# Side-chain changes in a minibinder against ComFB

The target was the competence protein ComFB from Bacillaceae, or possibly one domain of it.

Target sequence: MTVFNMMEILAKEILDRHWDHLGMPCSCATCRNDVLALLLNALPPRYVSTEKGQMFVKAAALNEQFRVDLLQELYRAARAVAARPSHPLAGENGA

Starting minibinder: SNEELLEELLRIVDEGKDYDYVVERLKNRAEEYKNLPEDALKEVLRVQLMVAERLEKRDSPEAQEAARRVRELIFELLDNIPRASQ

Co-folded model of the target and the binder:
Amino acid sequence: MTVFNMMEILAKEILDRHWDHLGMPCSCATCRNDVLALLLNALPPRYVSTEKGQMFVKAAALNEQFRVDLLQELYRAARAVAARPSHPLAGENGA
Amino acid sequence: SNEELLEELLRIVDEGKDYDYVVERLKNRAEEYKNLPEDALKEVLRVQLMVAERLEKRDSPEAQEAARRVRELIFELLDNIPRASQ
Repeated sequence: MTVFNMMEILAKEILDRHWDHLGMPCSCATCRNDVLALLLNALPPRYVSTEKGQMFVKAAALNEQFRVDLLQELYRAARAVAARPSHPLAGENGA
Repeated sequence: SNEELLEELLRIVDEGKDYDYVVERLKNRAEEYKNLPEDALKEVLRVQLMVAERLEKRDSPEAQEAARRVRELIFELLDNIPRASQ
């Protein structure tokens, strides 16, 4: 079975590119995965099965409005995780 | 227009100089647009994102630093816009 959600590739890419600017209090895998999960759940899926299908979705993702929409959803996800982290933050012990 | 701004800035980026001007023009355009509706803001974000990506393709420390500054502008714009509430 060679079907997968191309949005996973795109979301990971935009997450990696912008992570340092999201103002996240923690960069651990848990926080990163939480942001990615919220982002993916906010995006309509784009299932593909072939390299042509992947290239078609990648070409559609060159649409600047789509990339801005992705970035906006990423920012929203990052704020949500930053406001309610799944674990205590290092150095944030309630001083 | 934002399209004319984008063309101008991408040309300057491709020439490999005056990145401070590029960053400052993007900052000023974001300031002009920050009180406009979300759709208008997305146009500025689009220009910012395309310029940042073009800068990142250049393998020089100056271009990489400029790209970092542009990405900071992107998130400053996102952070400032819905704050009319509390």

Every structure and effect described here was computed, and none has been confirmed by experiment.

## 1. L78M

Our model suggested that L78M, in helix 4 of the binder, made little difference to recognition of the target. The starting design had no reliable docking position, so there were no leucine contacts to compare. The methionine lay against target L71, Q72 and Y75, a reasonable setting for a flexible nonpolar side chain, but this brought no clear advantage. The starting design remained the template, the best sequence so far and the basis for the next step.

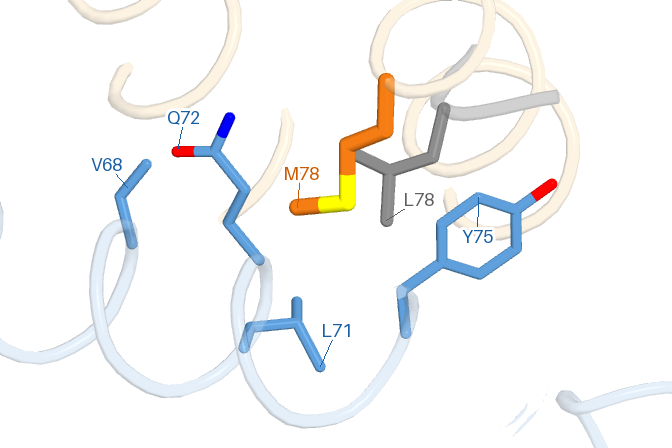
L78M beside target V68, L71, Q72 and Y75, with the old side chain in gray, the new one in orange and target residues in blue. Throughout, dashed lines are the polar contacts of just the one model drawn; some don't hold up in repeat predictions, and the text doesn't count them.

## 2. L78R

The L78R change was predicted to hurt binding. Neither this variant nor the template docked convincingly, so no particular contact could be blamed. Since methionine had been tolerated, a plausible reading was that this position preferred a nonpolar side chain to a charged one. L78 stayed.

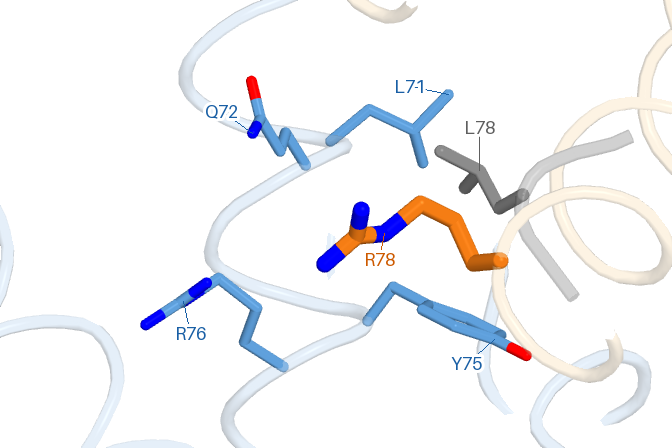
L78R with target L71, Q72, Y75 and R76.

## 3. R68K

Predicted binding held with R68K, also in helix 4. The arginine's contacts could not be assigned in the poorly docked template, and the lysine made no lasting contact with the target. Exchanging one long, positive side chain for another apparently offered ComFB nothing new, and the substitution was not kept.

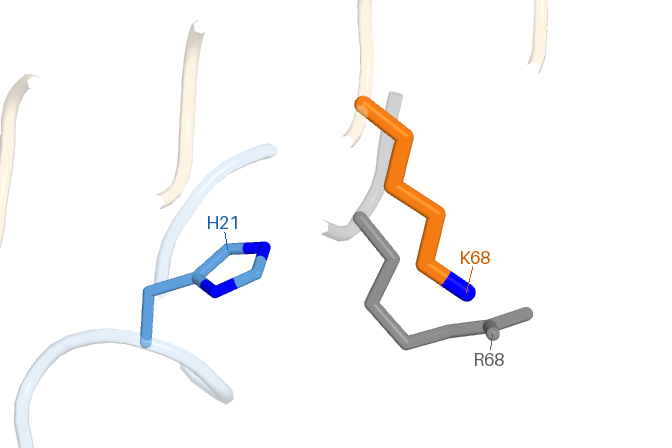
R68K with target H21.

## 4. R71F

The R71F variant gave a gain in predicted affinity. Where the template had offered no trustworthy placement for the helix 4 arginine, the phenylalanine now packed against target H18. An aromatic ring can rest on a histidine without the cost of stripping water from a charge, which may have helped the helix settle on the target. This variant became the template.

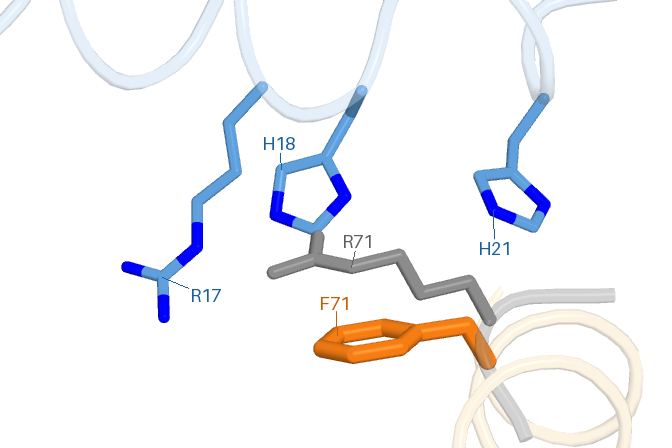
R71F with target R17, H18 and H21.

## 5. R68E

Our model suggested that R68E enhanced recognition of the target. In the template, R68 only grazed target H21, whereas the glutamate both packed against that histidine and hydrogen-bonded to it. A carboxylate is a good acceptor for an imidazole NH. That probably explained why an acid helped where lysine had not, although lysine had been tried before F71 was in place. R68E joined R71F in the template.

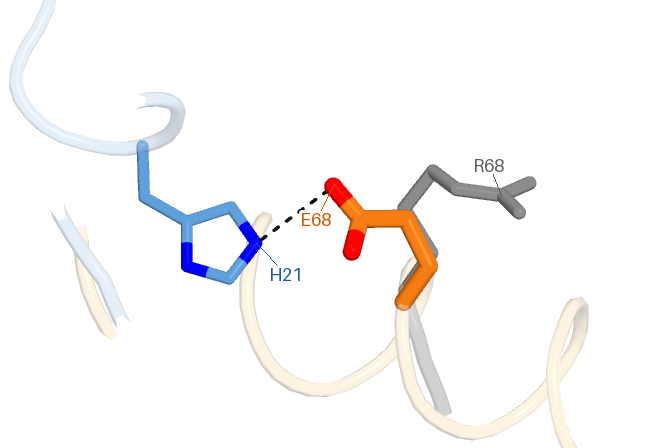
R68E with target H21.

## 6. M50E

The M50E change, in helix 3, was predicted to hurt binding severely. The methionine had packed against target E64. The glutamate still did so, but it brought a second negative charge up to that residue, and binder L49 lost its contact with target V68. Repulsion between the two carboxylates was the likeliest cause of the drop. The template kept M50.

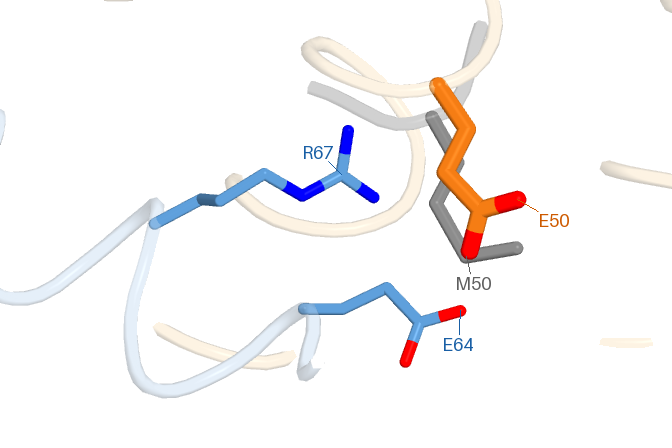
M50E with target E64 and R67.

## 7. F75P

Predicted binding worsened sharply with F75P. Binder F75, in helix 4, had packed against target H18, H21, L22 and Y75, and with proline there the complex no longer had a dependable arrangement. Proline removed the large ring, and it also lacks the backbone NH needed for regular helical hydrogen bonding. Lost packing and a distorted helix could both have contributed. The substitution was discarded.

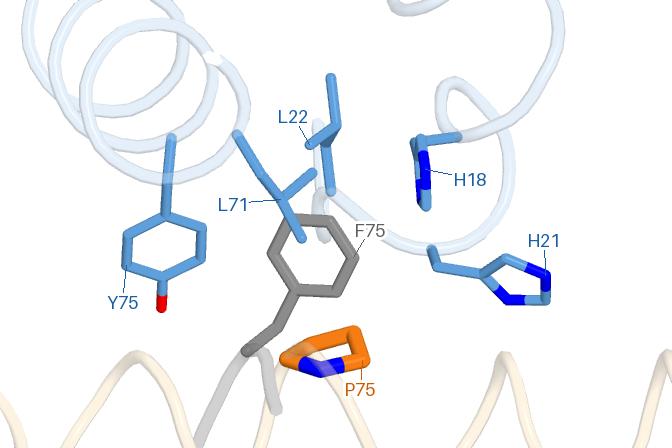
F75P with target H18, H21, L22, L71 and Y75.

## 8. P82L

The P82L variant gave a large gain in predicted affinity. The proline, toward the end of helix 4, had only brushed target R76, while the leucine packed against target Y75, R76 and R79. Arginines are charged at the tip, but their aliphatic stems can cradle a nonpolar side chain, especially beside a tyrosine ring. The added packing probably drove the gain, perhaps helped by a more regular helix. The template now carried R71F, R68E and P82L.

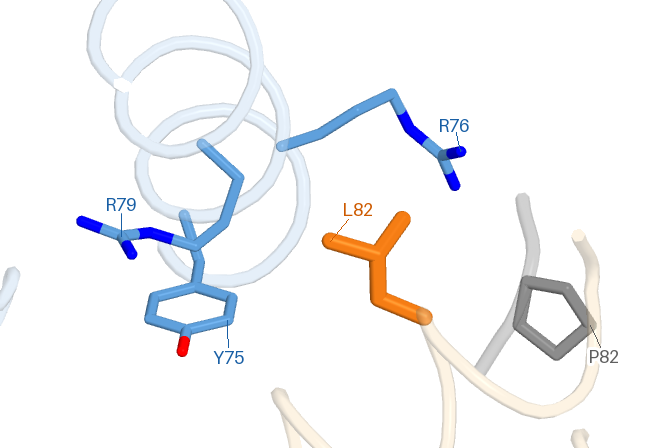
P82L with target Y75, R76 and R79.

## 9. L49R

Our model suggested that L49R, in helix 3, left recognition of the target about the same. The leucine had packed against target R67 and L71, and the arginine preserved both contacts while adding a salt bridge to target E64. However, its charge also came close to target R17 and R67, and the salt bridge from binder E53 to R67 disappeared. These effects may have cancelled, and L49 was retained.

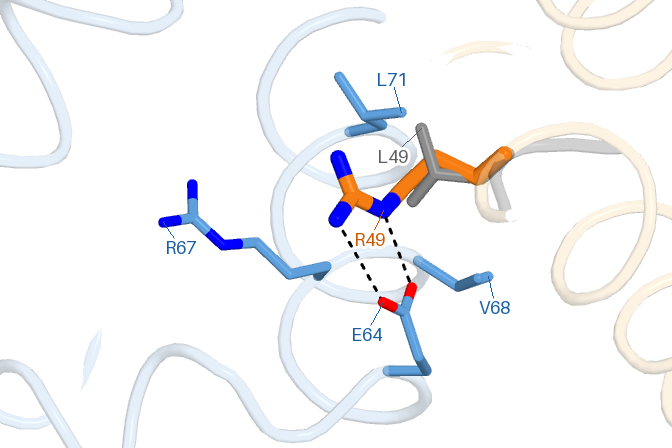
L49R with target E64, R67, V68 and L71.

## 10. F75M

The F75M change was predicted to be neutral for binding. Methionine kept the phenylalanine's contacts with target H21, L22 and Y75 but gave up H18, and binder L49 came away from target L71. An aromatic ring was therefore not essential in the model: a long, flexible nonpolar side chain seemed able to cover enough of the same surface. With no clear gain, the template kept F75.

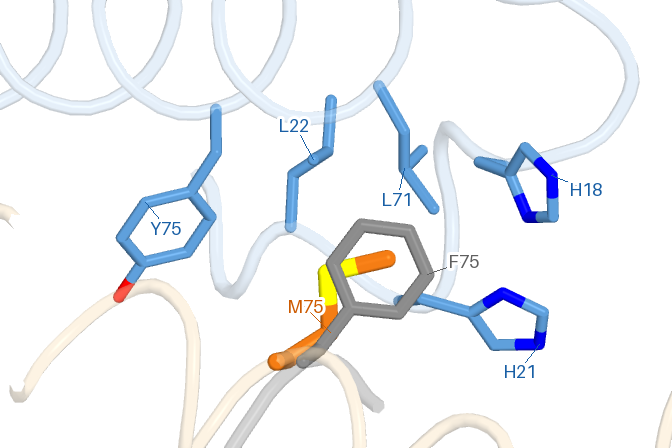
F75M with target H18, H21, L22, L71 and Y75.

## 11. L45I

Predicted binding held with L45I. Leucine and isoleucine both packed against target V68 from this helix 3 position. The two have the same size and differ in where they branch, so this small hydrophobic contact appeared fairly indifferent to exact shape. The template was unchanged.

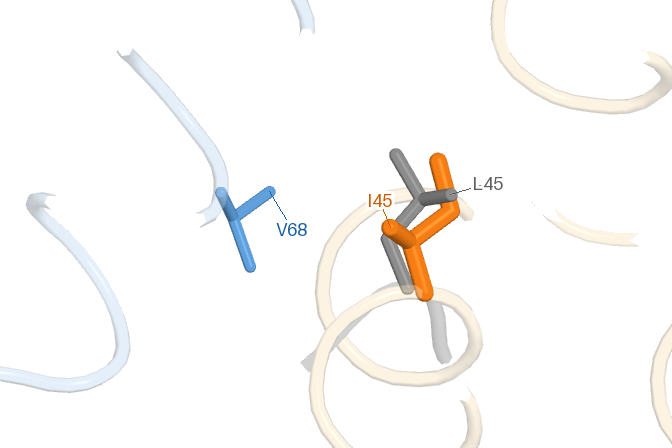
L45I with target V68.

## 12. F71I

The F71I variant came out level with the template in predicted affinity. Isoleucine packed against target H18 and H21, as the phenylalanine did by this stage, although binder L82 lost touch with target R76. This suggested that the earlier benefit of replacing R71 came from nonpolar bulk or the removal of charge, with no special need for ring stacking. F71 stayed.

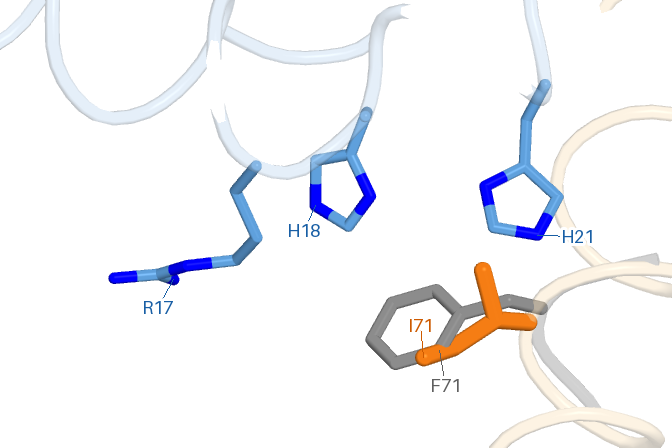
F71I with target R17, H18 and H21.

## 13. E53Q

Our model suggested that E53Q had little effect on recognition of the target. The helix 3 glutamate had formed a salt bridge with target R67, whereas the neutral glutamine made only glancing contact with target E64 and R67. The ion pair seemed to contribute little overall, as is common when water competes for both partners. The substitution was not carried forward.

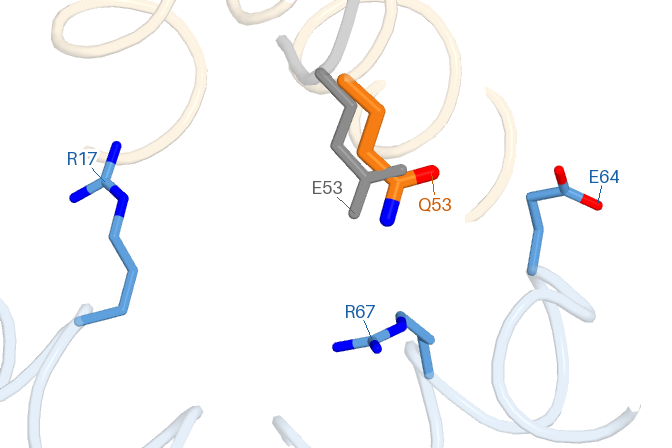
E53Q with target R17, E64 and R67.

## 14. F75L

The F75L change was predicted to hurt binding. Leucine kept the phenylalanine's contacts with target H21 and Y75 but reached neither H18 nor L22, and binder E68 stopped packing on H21. Methionine had also lost H18 without a penalty, so the more telling differences were L22 and the disturbance at E68. The shorter, branched leucine probably could not span the site. F75 remained in the template.

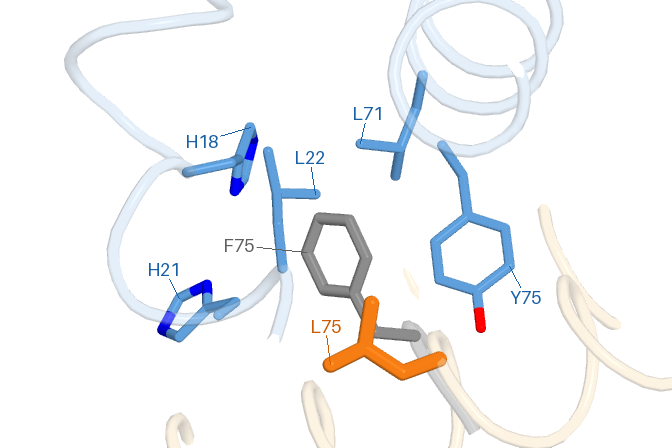
F75L with target H18, H21, L22, L71 and Y75.

## 15. E43Q

Predicted binding held with E43Q, in helix 3. The glutamate had made only marginal contact with target Q65, and the glutamine had no consistent partner. This position appeared to lie at the fringe of the interface, where removing a charge mattered little. E43 was kept.

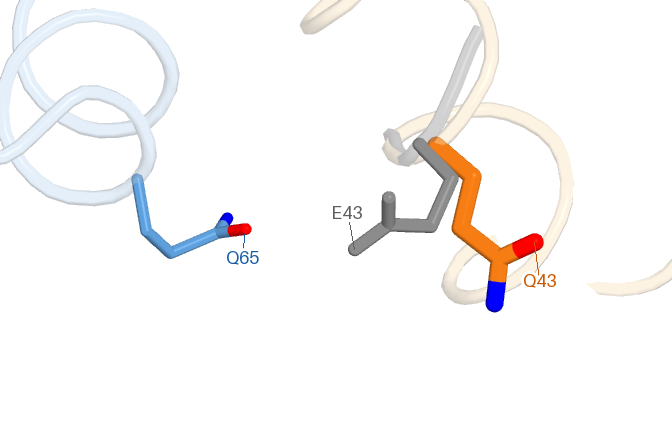
E43Q with target Q65.

## 16. E56K

The E56K variant matched the template closely in predicted affinity. The helix 3 glutamate had paired with target R17, and reversing the charge broke that salt bridge and left the lysine without a stable target contact. The lysine may simply have turned toward solvent, avoiding repulsion. As at E53, the ion pair looked dispensable, and the template did not change.

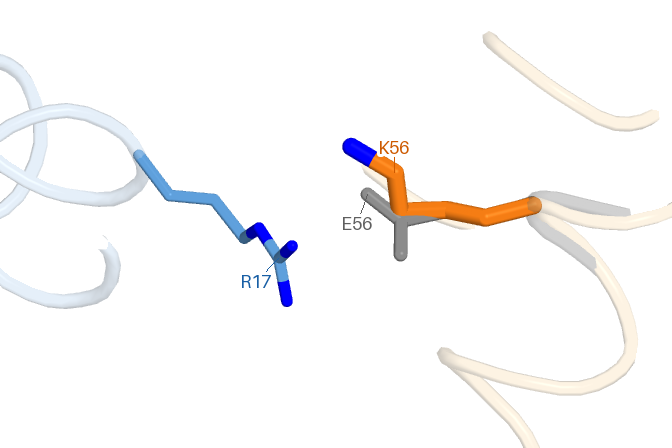
E56K with target R17.

## 17. F75Y

Our model suggested that F75Y greatly hindered recognition of the target. The binder's new tyrosine hydrogen-bonded to target H18 and still packed on H21, but it lost the phenylalanine's packing against target H18, L22 and Y75. Binder E68 also lost both its hydrogen bond and its packing with H21, and binder F71 came off that histidine too. The added hydroxyl probably forced the ring into another position, gaining a polar contact at the expense of the surrounding fit. The substitution was rejected.

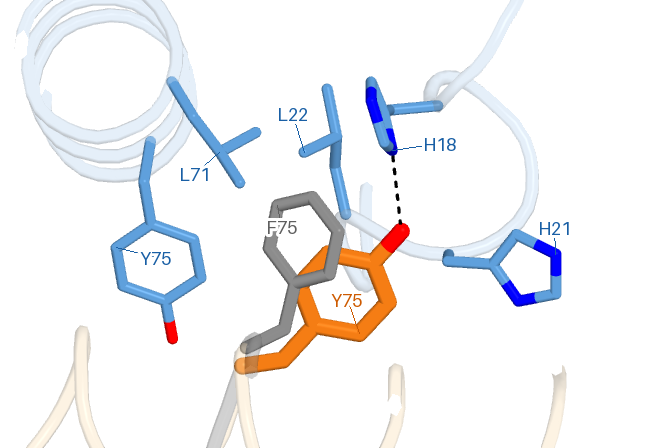
F75Y with target H18, H21, L22, L71 and Y75.

## 18. K42R

The K42R change, in helix 3, was predicted to be neutral for binding. The lysine had formed a salt bridge with target D69 and a hydrogen bond to Q72, while packing against V68 and Q72. Arginine kept both polar interactions but lost the packing, which suggested that either basic side chain could serve here. The template kept K42.

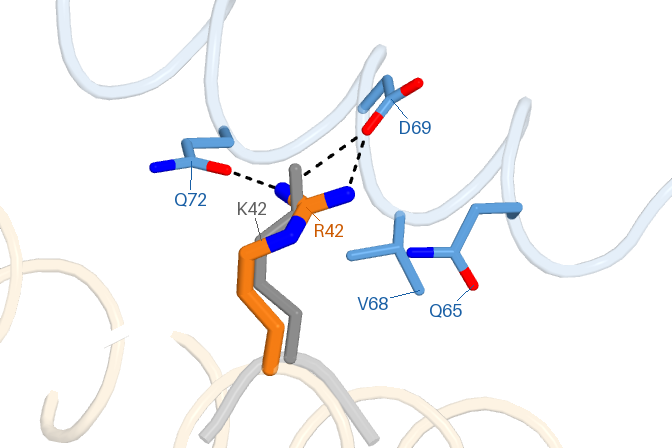
K42R with target Q65, V68, D69 and Q72.

## The resulting design

The best design overall was the template reached at step 8, carrying R68E, R71F and P82L, all in helix 4. Its predicted binding was far better than that of the starting design, and it docked with a confidently modelled interface.

Final sequence: SNEELLEELLRIVDEGKDYDYVVERLKNRAEEYKNLPEDALKEVLRVQLMVAERLEKRDSPEAQEAAERVFELIFELLDNILRASQ

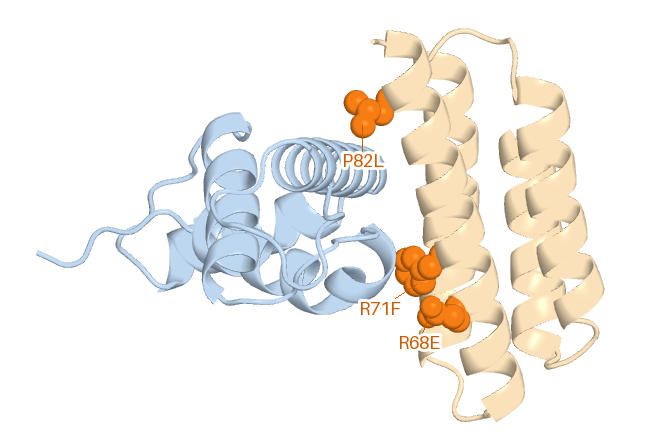
The whole final complex, with the target in pale blue, the binder in pale orange and the side chains that differ from the start as orange spheres.

## What ComFB wants from a binder

The predictions favored a largely nonpolar face on binder helix 4, laid across the target's helices. Position 75 was especially sensitive and needed a nonpolar side chain able to reach target H21, L22 and Y75, which phenylalanine and methionine both did. Position 71 accepted phenylalanine or isoleucine against target H18 and H21, and position 82 did much better with leucine than proline against target Y75, R76 and R79. Binder L78 covered target L71, Q72 and Y75, and methionine was tolerated there in the starting design. Beside this face, glutamate was favored at position 68 as a hydrogen-bond partner for target H21.

Helix 3 supplied the rest of the interface. The model accepted leucine or isoleucine at position 45 against target V68, leucine or arginine at 49 against target R67 and L71, and lysine or arginine at 42 facing target D69 and Q72. It preferred methionine to glutamate at 50, beside target E64. The salt bridges from binder E53 and E56 could each be lost at little predicted cost. Binder E38, R46 and D79 also contacted target Q72, E64 and Y75, respectively, but were never varied, so their importance remained unknown.

The predictions argued against an acid at binder position 50, arginine at 68, 71 or 78, proline at 75 or 82, and leucine or tyrosine at 75. Overall, they favored well-fitted nonpolar packing along helix 4, supported by a hydrogen bond to target H21.